Mutations in a minibinder against translation initiation factor IF-1

The target is translation initiation factor IF-1 from Actinomycetes.

Target sequence: MAKEGAIEVEGRIIEPLPNAMFRVELDNGHKVLAHISGKMRQHYIRILPEDRVVVELSPYDLTRGRIVYRYK

Starting binder sequence: DEEDEEERQEKIRRLDAIIRNLSEYLSKENRQILEEIRRLVKEGKPSKEIIEEIEEFLQELIKWILKGKFDEKKMRRRLKEVKEMLEREEQ

Backbone model:
Amino acid sequence: MAKEGAIEVEGRIIEPLPNAMFRVELDNGHKVLAHISGKMRQHYIRILPEDRVVVELSPYDLTRGRIVYRYK
Amino acid sequence: DEEDEEERQEKIRRLDAIIRNLSEYLSKENRQILEEIRRLVKEGKPSKEIIEEIEEFLQELIKWILKGKFDEKKMRRRLKEVKEMLEREEQ
């Protein structure tokens, strides 16, 4: 997968959305829409409001991202 | 040649997208410096490698902002360094 240029940032889950999407508030207060990564979906990782996550963002579109990690 | 120029233009378009995203977080002064950087890239016709280097630099600045570590004075200093690099490349 092409990860070049990707920016990984931390945030918290605000609310779930349809189709494994989530509204995430980043640590700087910015809000993004993020889809759970295929790897996390493959491992049945459950994500709940207030969970701390790592979101992968493209520098070309900072409004959408991919959740790639959930802190325990 | 024409293939190199098209590739360079594509990299410029990608840089413009990064500049727009970064500008949303900057003061007027820093936005002006960033606009000067954009003009230098378009007018000076730097190599693809230089454009890539600038892109990586701006991505790091976006990372700073998104992580909440933003400092306007440090940002201005870093943007001026990129501008000065581009001005030297034109010499």
């Amino acid at each position: 997968m092409a990860k070049e240029g990707a920016i990984e940032v931390e945030g918290r889950i605000i609310e779930p959305l349809p189709n494994a999407m989530f509204r995430v508030e980043l640590d700087n207060g910015h809000k993004v829409l993020a889809h759970i990564s295929g790897k996390m979906r493959q491992h049945y990782i459950r994500i709940l409001p207030e969970d701390r996550v790592v979101v992968e963002l493209s520098p070309y579109d900072l409004t959408r991202g991919r959740i790639v990690y959930r802190y325990k | 040649d024409e293939e190199d120029e098209e590739e360079r233009q594509e990299k410029i378009r990608r840089l413009d997208a990064i500049i727009r995203n970064l500008s949303e977080y900057l003061s007027k002064e820093n936005r002006q410096i960033l606009e000067e950087i954009r003009r230098l890239v378009k007018e000076g016709k730097p190599s693809k490698e230089i454009i890539e280097e600038i892109e990586e630099f701006l991505q790091e600045l976006i990372k700073w902002i998104l992580k909440g570590k933003f400092d306007e004075k440090k940002m201005r200093r870093r943007l001026k360094e990129v501008k000065e690099m581009l001005e030297r490349e034109e010499q």

Nothing here is measured in a laboratory: every structure and every effect on binding is a computed prediction.

The first variant carries Ile65→Leu, in helix 3 of the binder. The starting design has no reliable placement on the target, so Ile65 has no known partners. Computed binding stays about the same. Exchanging one hydrophobic isomer for another leaves the placement just as uncertain, and the starting design remains the running best.

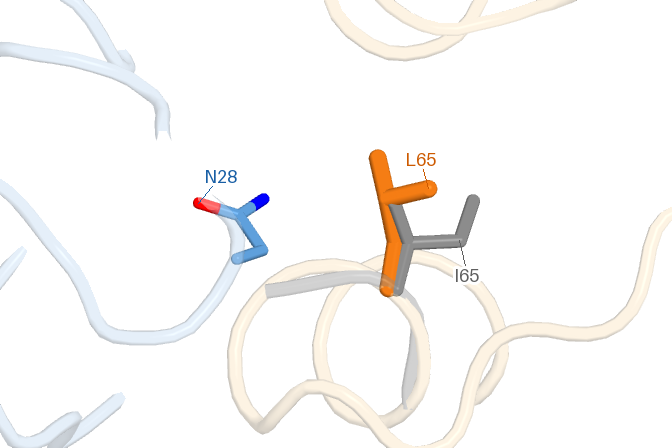
Ile65→Leu near target Asn28, with the old side chain in gray, the new one in orange and the target in blue. Dashes in these pictures mark polar contacts in a single prediction; the description keeps to bonds found in a majority of the models.

Arg20→Asn + Trp64→Leu alters helices 1 and 3, again at residues whose contacts cannot be assigned. The pair is predicted to be harmless but brings no gain. Neither new side chain keeps a steady hold on the target, and both mutations are set aside.

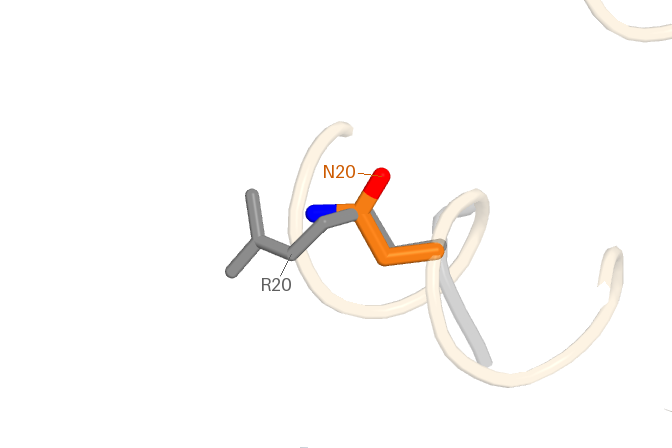
Arg20→Asn, with no target residue near enough to draw.

Lys67→Ser shortens a positively charged side chain in helix 3, also without known partners. This variant is expected to be a stronger binder and becomes the running best. The complex now has a discernible arrangement, in which Ser67 grazes the target's loop residues Asp27 and Asn28. Such light contact hardly explains the gain, though removing the long lysine may let the helix settle closer.

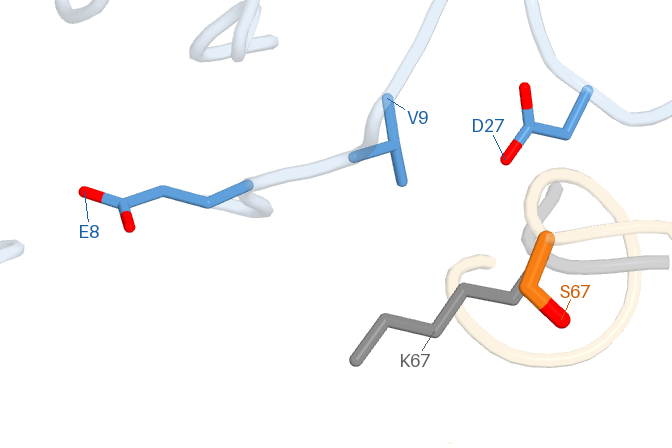
Lys67→Ser with target Glu8, Val9 and Asp27.

Ile18→Lys + Leu66→His replaces two hydrophobic residues. In helix 1, Ile18 rests on target Pro59 and Tyr60. In helix 3, Leu66 lies against target Val9, Leu26 and His30, and its backbone hydrogen-bonds to that of target Asn28. Computed binding goes down sharply, and the binder loses its defined placement. Putting charged or polar groups on largely nonpolar surfaces is a likely cause, but the blame cannot be divided between the two mutations. Neither is kept.

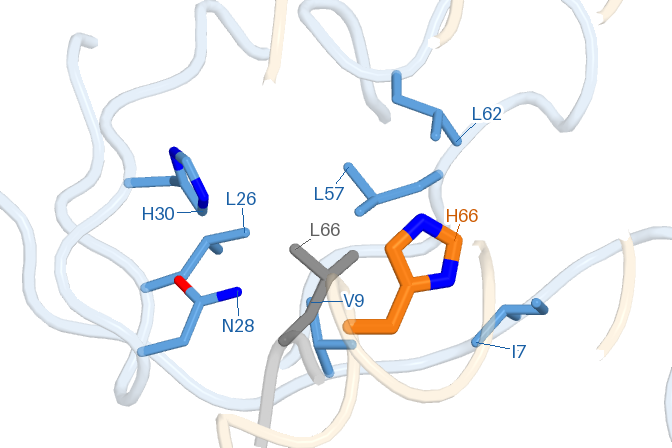
Leu66→His among target Ile7, Val9, Leu26, Asn28, His30, Leu57 and Leu62.

Arg14→Met changes a helix 1 residue that leans on target Tyr60. It is predicted to improve binding greatly, and the variant becomes the running best. Met14 covers both Pro59 and Tyr60 of the target, and the contacts along the helix rearrange. Binder Ala17 gains target Leu62, and binder Leu22 gains target His30 and Leu62. Meanwhile binder Ile18 leaves Pro59 and Tyr60, and binder Asn21 gives up a hydrogen bond to the Pro59 backbone. A flexible, uncharged side chain probably suits the two rings better than arginine does, allowing the helix to seat differently.

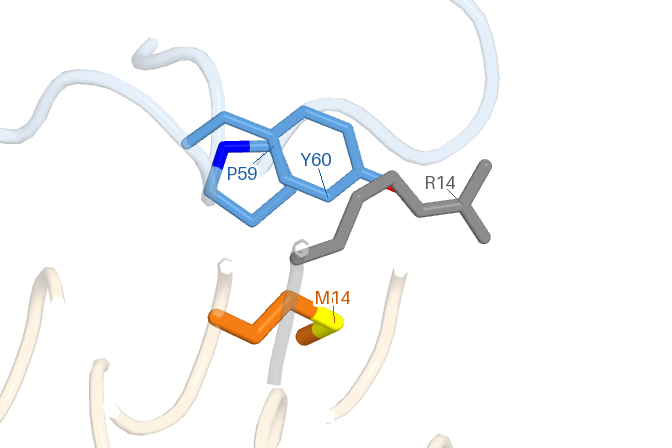
Arg14→Met with target Pro59 and Tyr60, the old binder laid onto the new pose.

Ala17→Val adds two methyl groups where the binder meets target Tyr60 and Leu62. The mutation is expected to reduce affinity substantially and is dropped. Val17 touches only Tyr60, while binder Met14 loses target Pro59 and binder Leu22 loses both its partners. The earlier contacts of Ile18 and Asn21 return. There appears to be room for little more than alanine here, so that a branched side chain pushes the helix back toward its former seating.

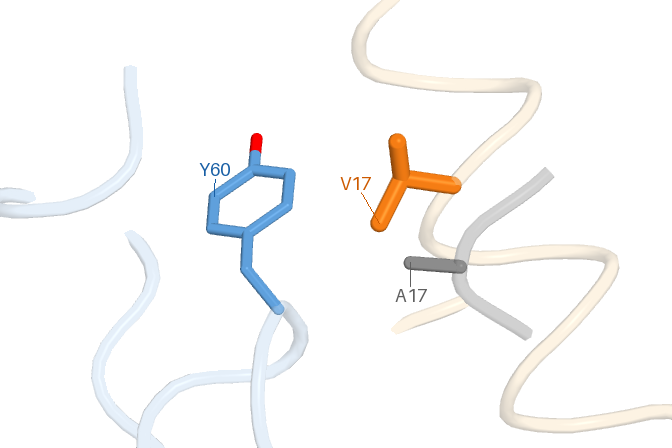
Ala17→Val with target Tyr60, the old binder laid onto the new pose.

Glu56→Asp trims an acidic side chain in helix 3 that has no lasting contact with the target. Predicted binding is essentially unchanged. Asp56 keeps the charge and likewise finds no partner, which probably explains the indifference. The running best stands.

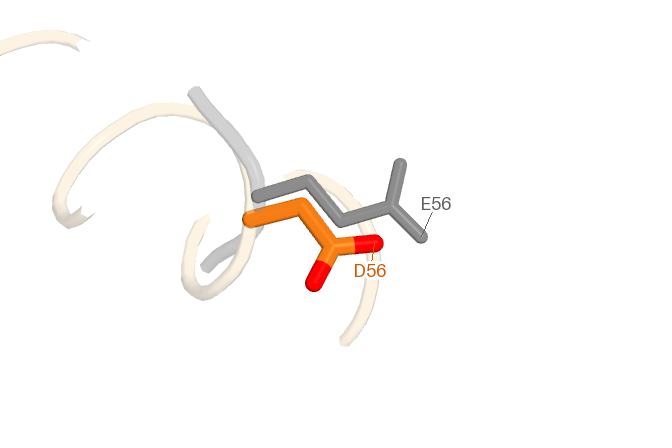
Glu56→Asp, with no target residue within drawing range.

Arg20→Asn + Glu55→Gln removes a charge from each of helices 1 and 3, at residues that do not steadily touch the target. The result is expected to be a much weaker binder and is not retained. Asn20 makes no steady contact, but Gln55 forms a hydrogen bond to target Tyr60. Binder Ile18 also meets Tyr60, and binder Asn21 bonds to the target backbone at Pro59 and Tyr60. At the same time, binder Met14, Ala17 and Leu22 lose target Pro59, Leu62 and His30, respectively. The new hydrogen bonds seem a poor exchange for that packing, although neither mutation is tested alone.

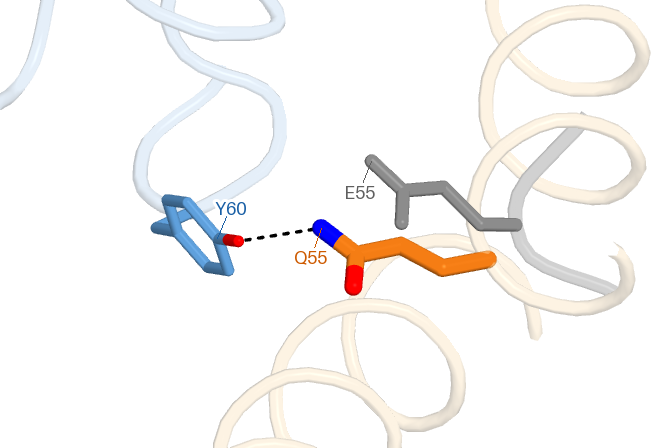
Glu55→Gln with target Tyr60.

Arg76→Thr lies in helix 4, where the arginine has no persistent target partner. Computed binding holds about level. Thr76 is equally uninvolved, suggesting that the position matters little to recognition, and the running best is unchanged.

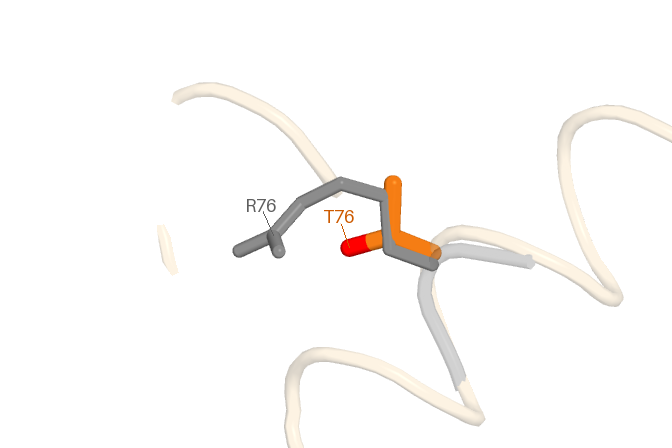
Arg76→Thr, with no target residue close enough to show.

Leu22→Thr puts a shorter, more polar residue in place of the helix 1 leucine that spans target His30 and Leu62. It is predicted to be very harmful and is discarded. No dependable placement remains. Threonine probably cannot reach across both partners, and it offers them less nonpolar surface.

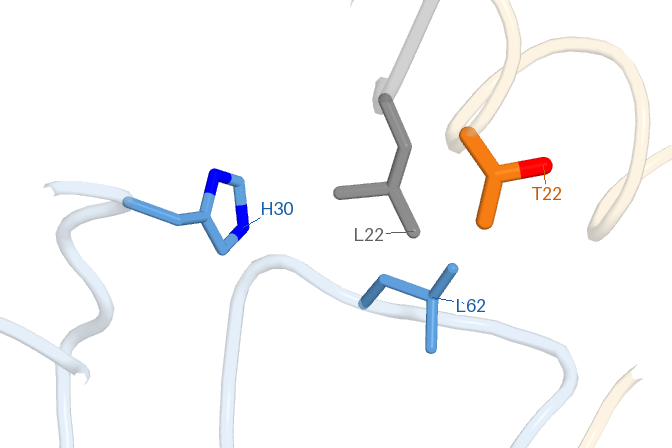
Leu22→Thr with target His30 and Leu62, the variant laid onto the earlier design's pose.

Asn21→Ile alters the neighboring position, where asparagine only brushes target His30, Leu62 and Thr63. This mutation is predicted to impair binding severely, so it is not carried forward. The model no longer settles on a bound arrangement, leaving no contacts to explain the loss. One possibility is that isoleucine is too bulky for the space.

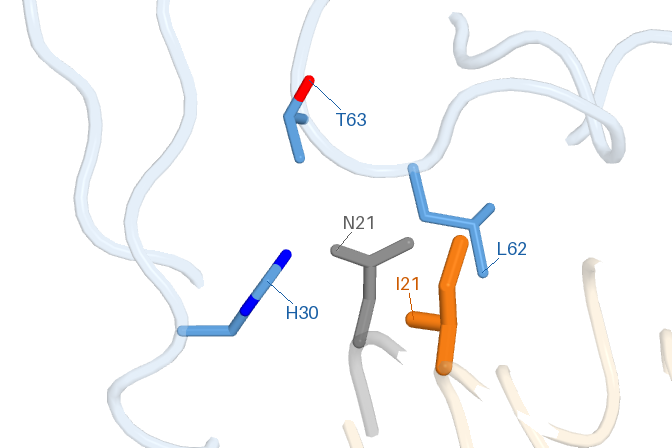
Asn21→Ile with target His30, Leu62 and Thr63, the variant laid onto the earlier design's pose.

Leu22→Met revisits the binder residue lying against target His30 and Leu62, this time with an unbranched hydrophobic side chain. Computed binding goes down, though less than with threonine, and leucine stays. Met22 holds on to Leu62 but loses His30. Taken together, the two substitutions suggest that nonpolar character helps here and that leucine's forked shape is what engages both partners.

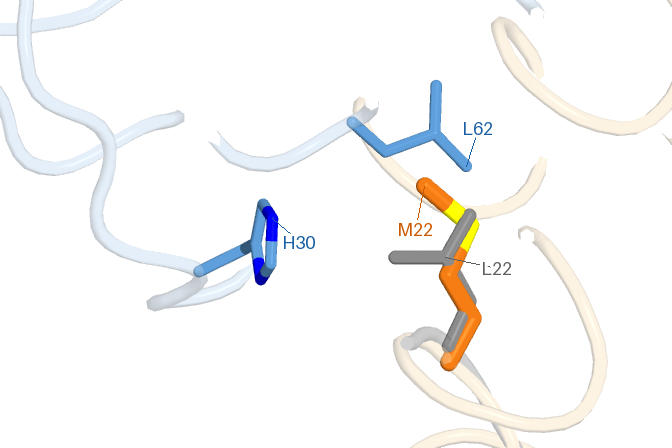
Leu22→Met with target His30 and Leu62.

Glu10→Phe introduces an aromatic ring early in helix 1, where the glutamate lightly touches target Tyr60. The variant is expected to be a far weaker binder and is rejected. Two neighboring rings might in principle stack, but the binder instead loses any clear placement. The contacts do not show why; the added bulk or the missing charge could be responsible.

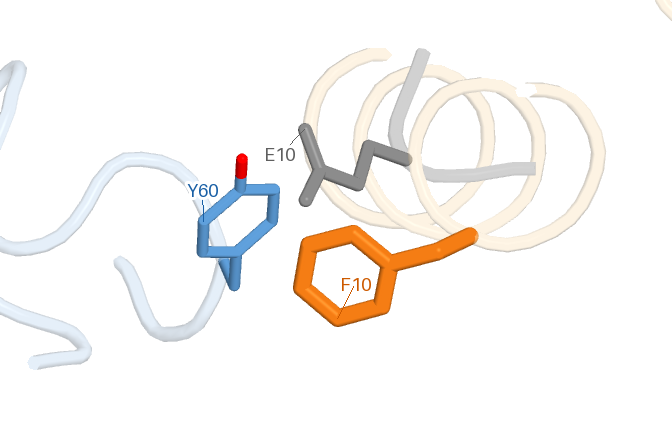
Glu10→Phe with target Tyr60, the variant laid onto the earlier design's pose.

Lys48→Glu + Glu52→Asp changes two helix 3 residues, neither in regular contact with the target. The combination is predicted to impair binding heavily and is not adopted. The bound arrangement becomes uncertain, which direct contacts cannot account for. The two positions lie one helical turn apart, so replacing a possible attraction with a repulsion might unsettle the binder itself.

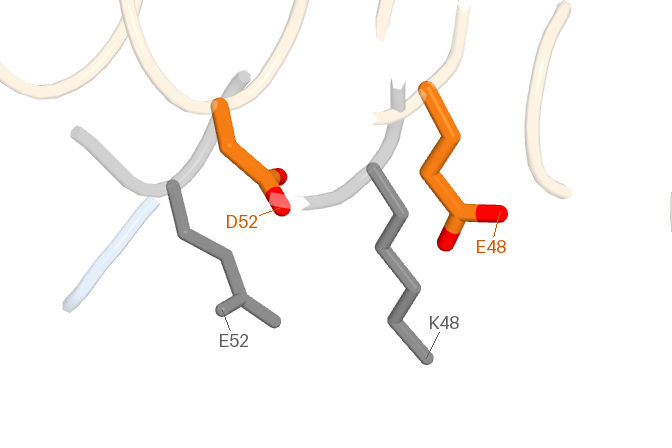
Lys48→Glu + Glu52→Asp, with no target residue near enough to appear.

Glu10→Asp + Met14→Gln shortens the glutamate that grazes target Tyr60 and puts a polar amide in place of the methionine on target Pro59 and Tyr60. Computed binding falls steeply, and the running best stays. Asp10 has no steady partner, and Gln14 touches only Tyr60. Binder Ala17 loses target Leu62, binder Leu22 loses both partners, and the old contacts of Ile18 and Asn21 reappear. This resembles the arrangement seen with Arg14 and is consistent with a need for a nonpolar residue at position 14, but Asp10 may also contribute.

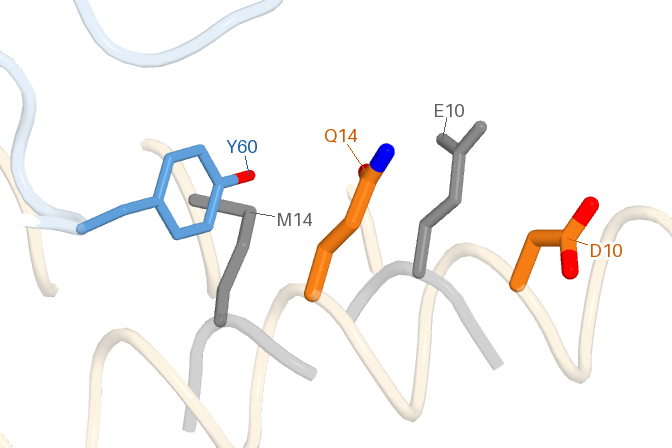
Glu10→Asp + Met14→Gln with target Tyr60, the old binder laid onto the new pose.

Lys11→Ala + Asn21→Val changes two helix 1 residues. Lys11 has no stable target contact, while Asn21 skims target His30, Leu62 and Thr63. The pair is expected to enhance affinity and becomes the running best. Ala11 also stays clear of the target, but Val21 sits firmly against Leu62 and Thr63. Valine, one carbon smaller than isoleucine, may fill this space without crowding it. Alanine may also help by stabilizing the helix, so the gain belongs to the pair.

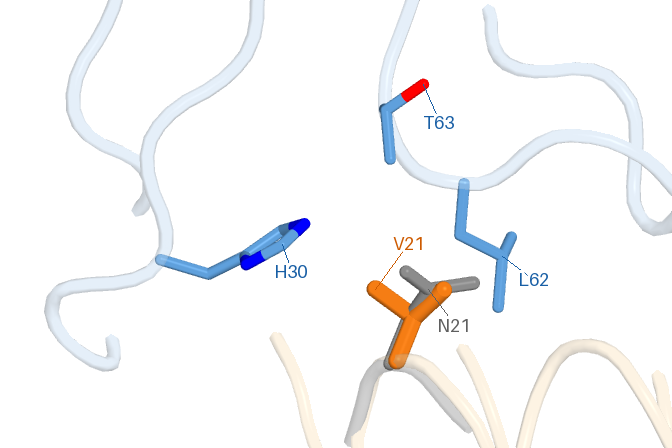
Asn21→Val with target His30, Leu62 and Thr63.

This variant is the best overall, combining Lys11→Ala + Arg14→Met + Asn21→Val + Lys67→Ser. It is predicted to bind far better than the starting design, with a confidently modelled interface.

Final binder sequence: DEEDEEERQEAIRMLDAIIRVLSEYLSKENRQILEEIRRLVKEGKPSKEIIEEIEEFLQELIKWILSGKFDEKKMRRRLKEVKEMLEREEQ

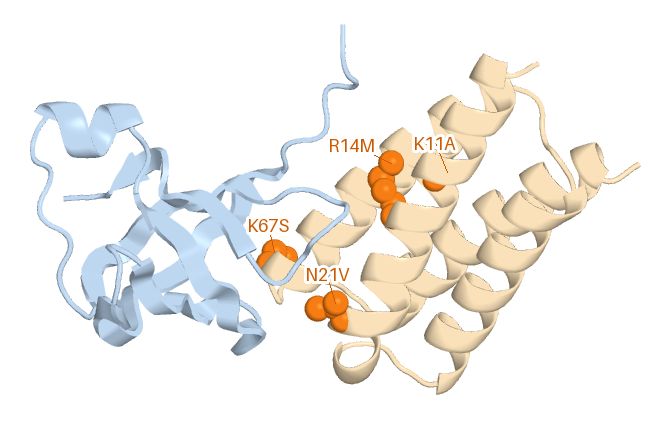
The final complex, with the target in pale blue, the binder in pale orange and the side chains that differ from the start as orange spheres.

The predictions favor a binder that lays two helices against this target, mainly through closely fitted nonpolar side chains. Helix 1 follows the target's loop residues Pro59, Tyr60, Leu62 and Thr63 and reaches His30. It does best with a flexible, nonpolar methionine at position 14, a small alanine at 17, a compact valine at 21 (tested only alongside Ala11) and a leucine at 22. Glutamate is favored at 10, where in the final model it meets target Tyr60 and forms a salt bridge with target Lys3. Binder Arg13 also rests on Tyr60, and binder Tyr25 on target Asn28 and His30.

On helix 3, Leu66 covers the target's strand residues Val9, Leu26 and His30, while the backbone at positions 65 and 66 hydrogen-bonds to target Asn28. Serine is preferred to lysine at 67. Binder Gln59, Ile62 and Lys63 gather around target Ile7, with Ile62 also reaching target Pro59 and Leu62, though alternatives to these three are untested.

The predictions disfavor valine at binder position 17, isoleucine at 21, phenylalanine at 10, and threonine or methionine at 22. They also disfavor variants that put polar groups on the nonpolar patches or trade helix 1 packing for hydrogen bonds. Away from the target, the changes at 56 and 76 are tolerated, but the paired changes at 48 and 52 and at 20 and 55 warn that a residue without contacts is not always free to vary.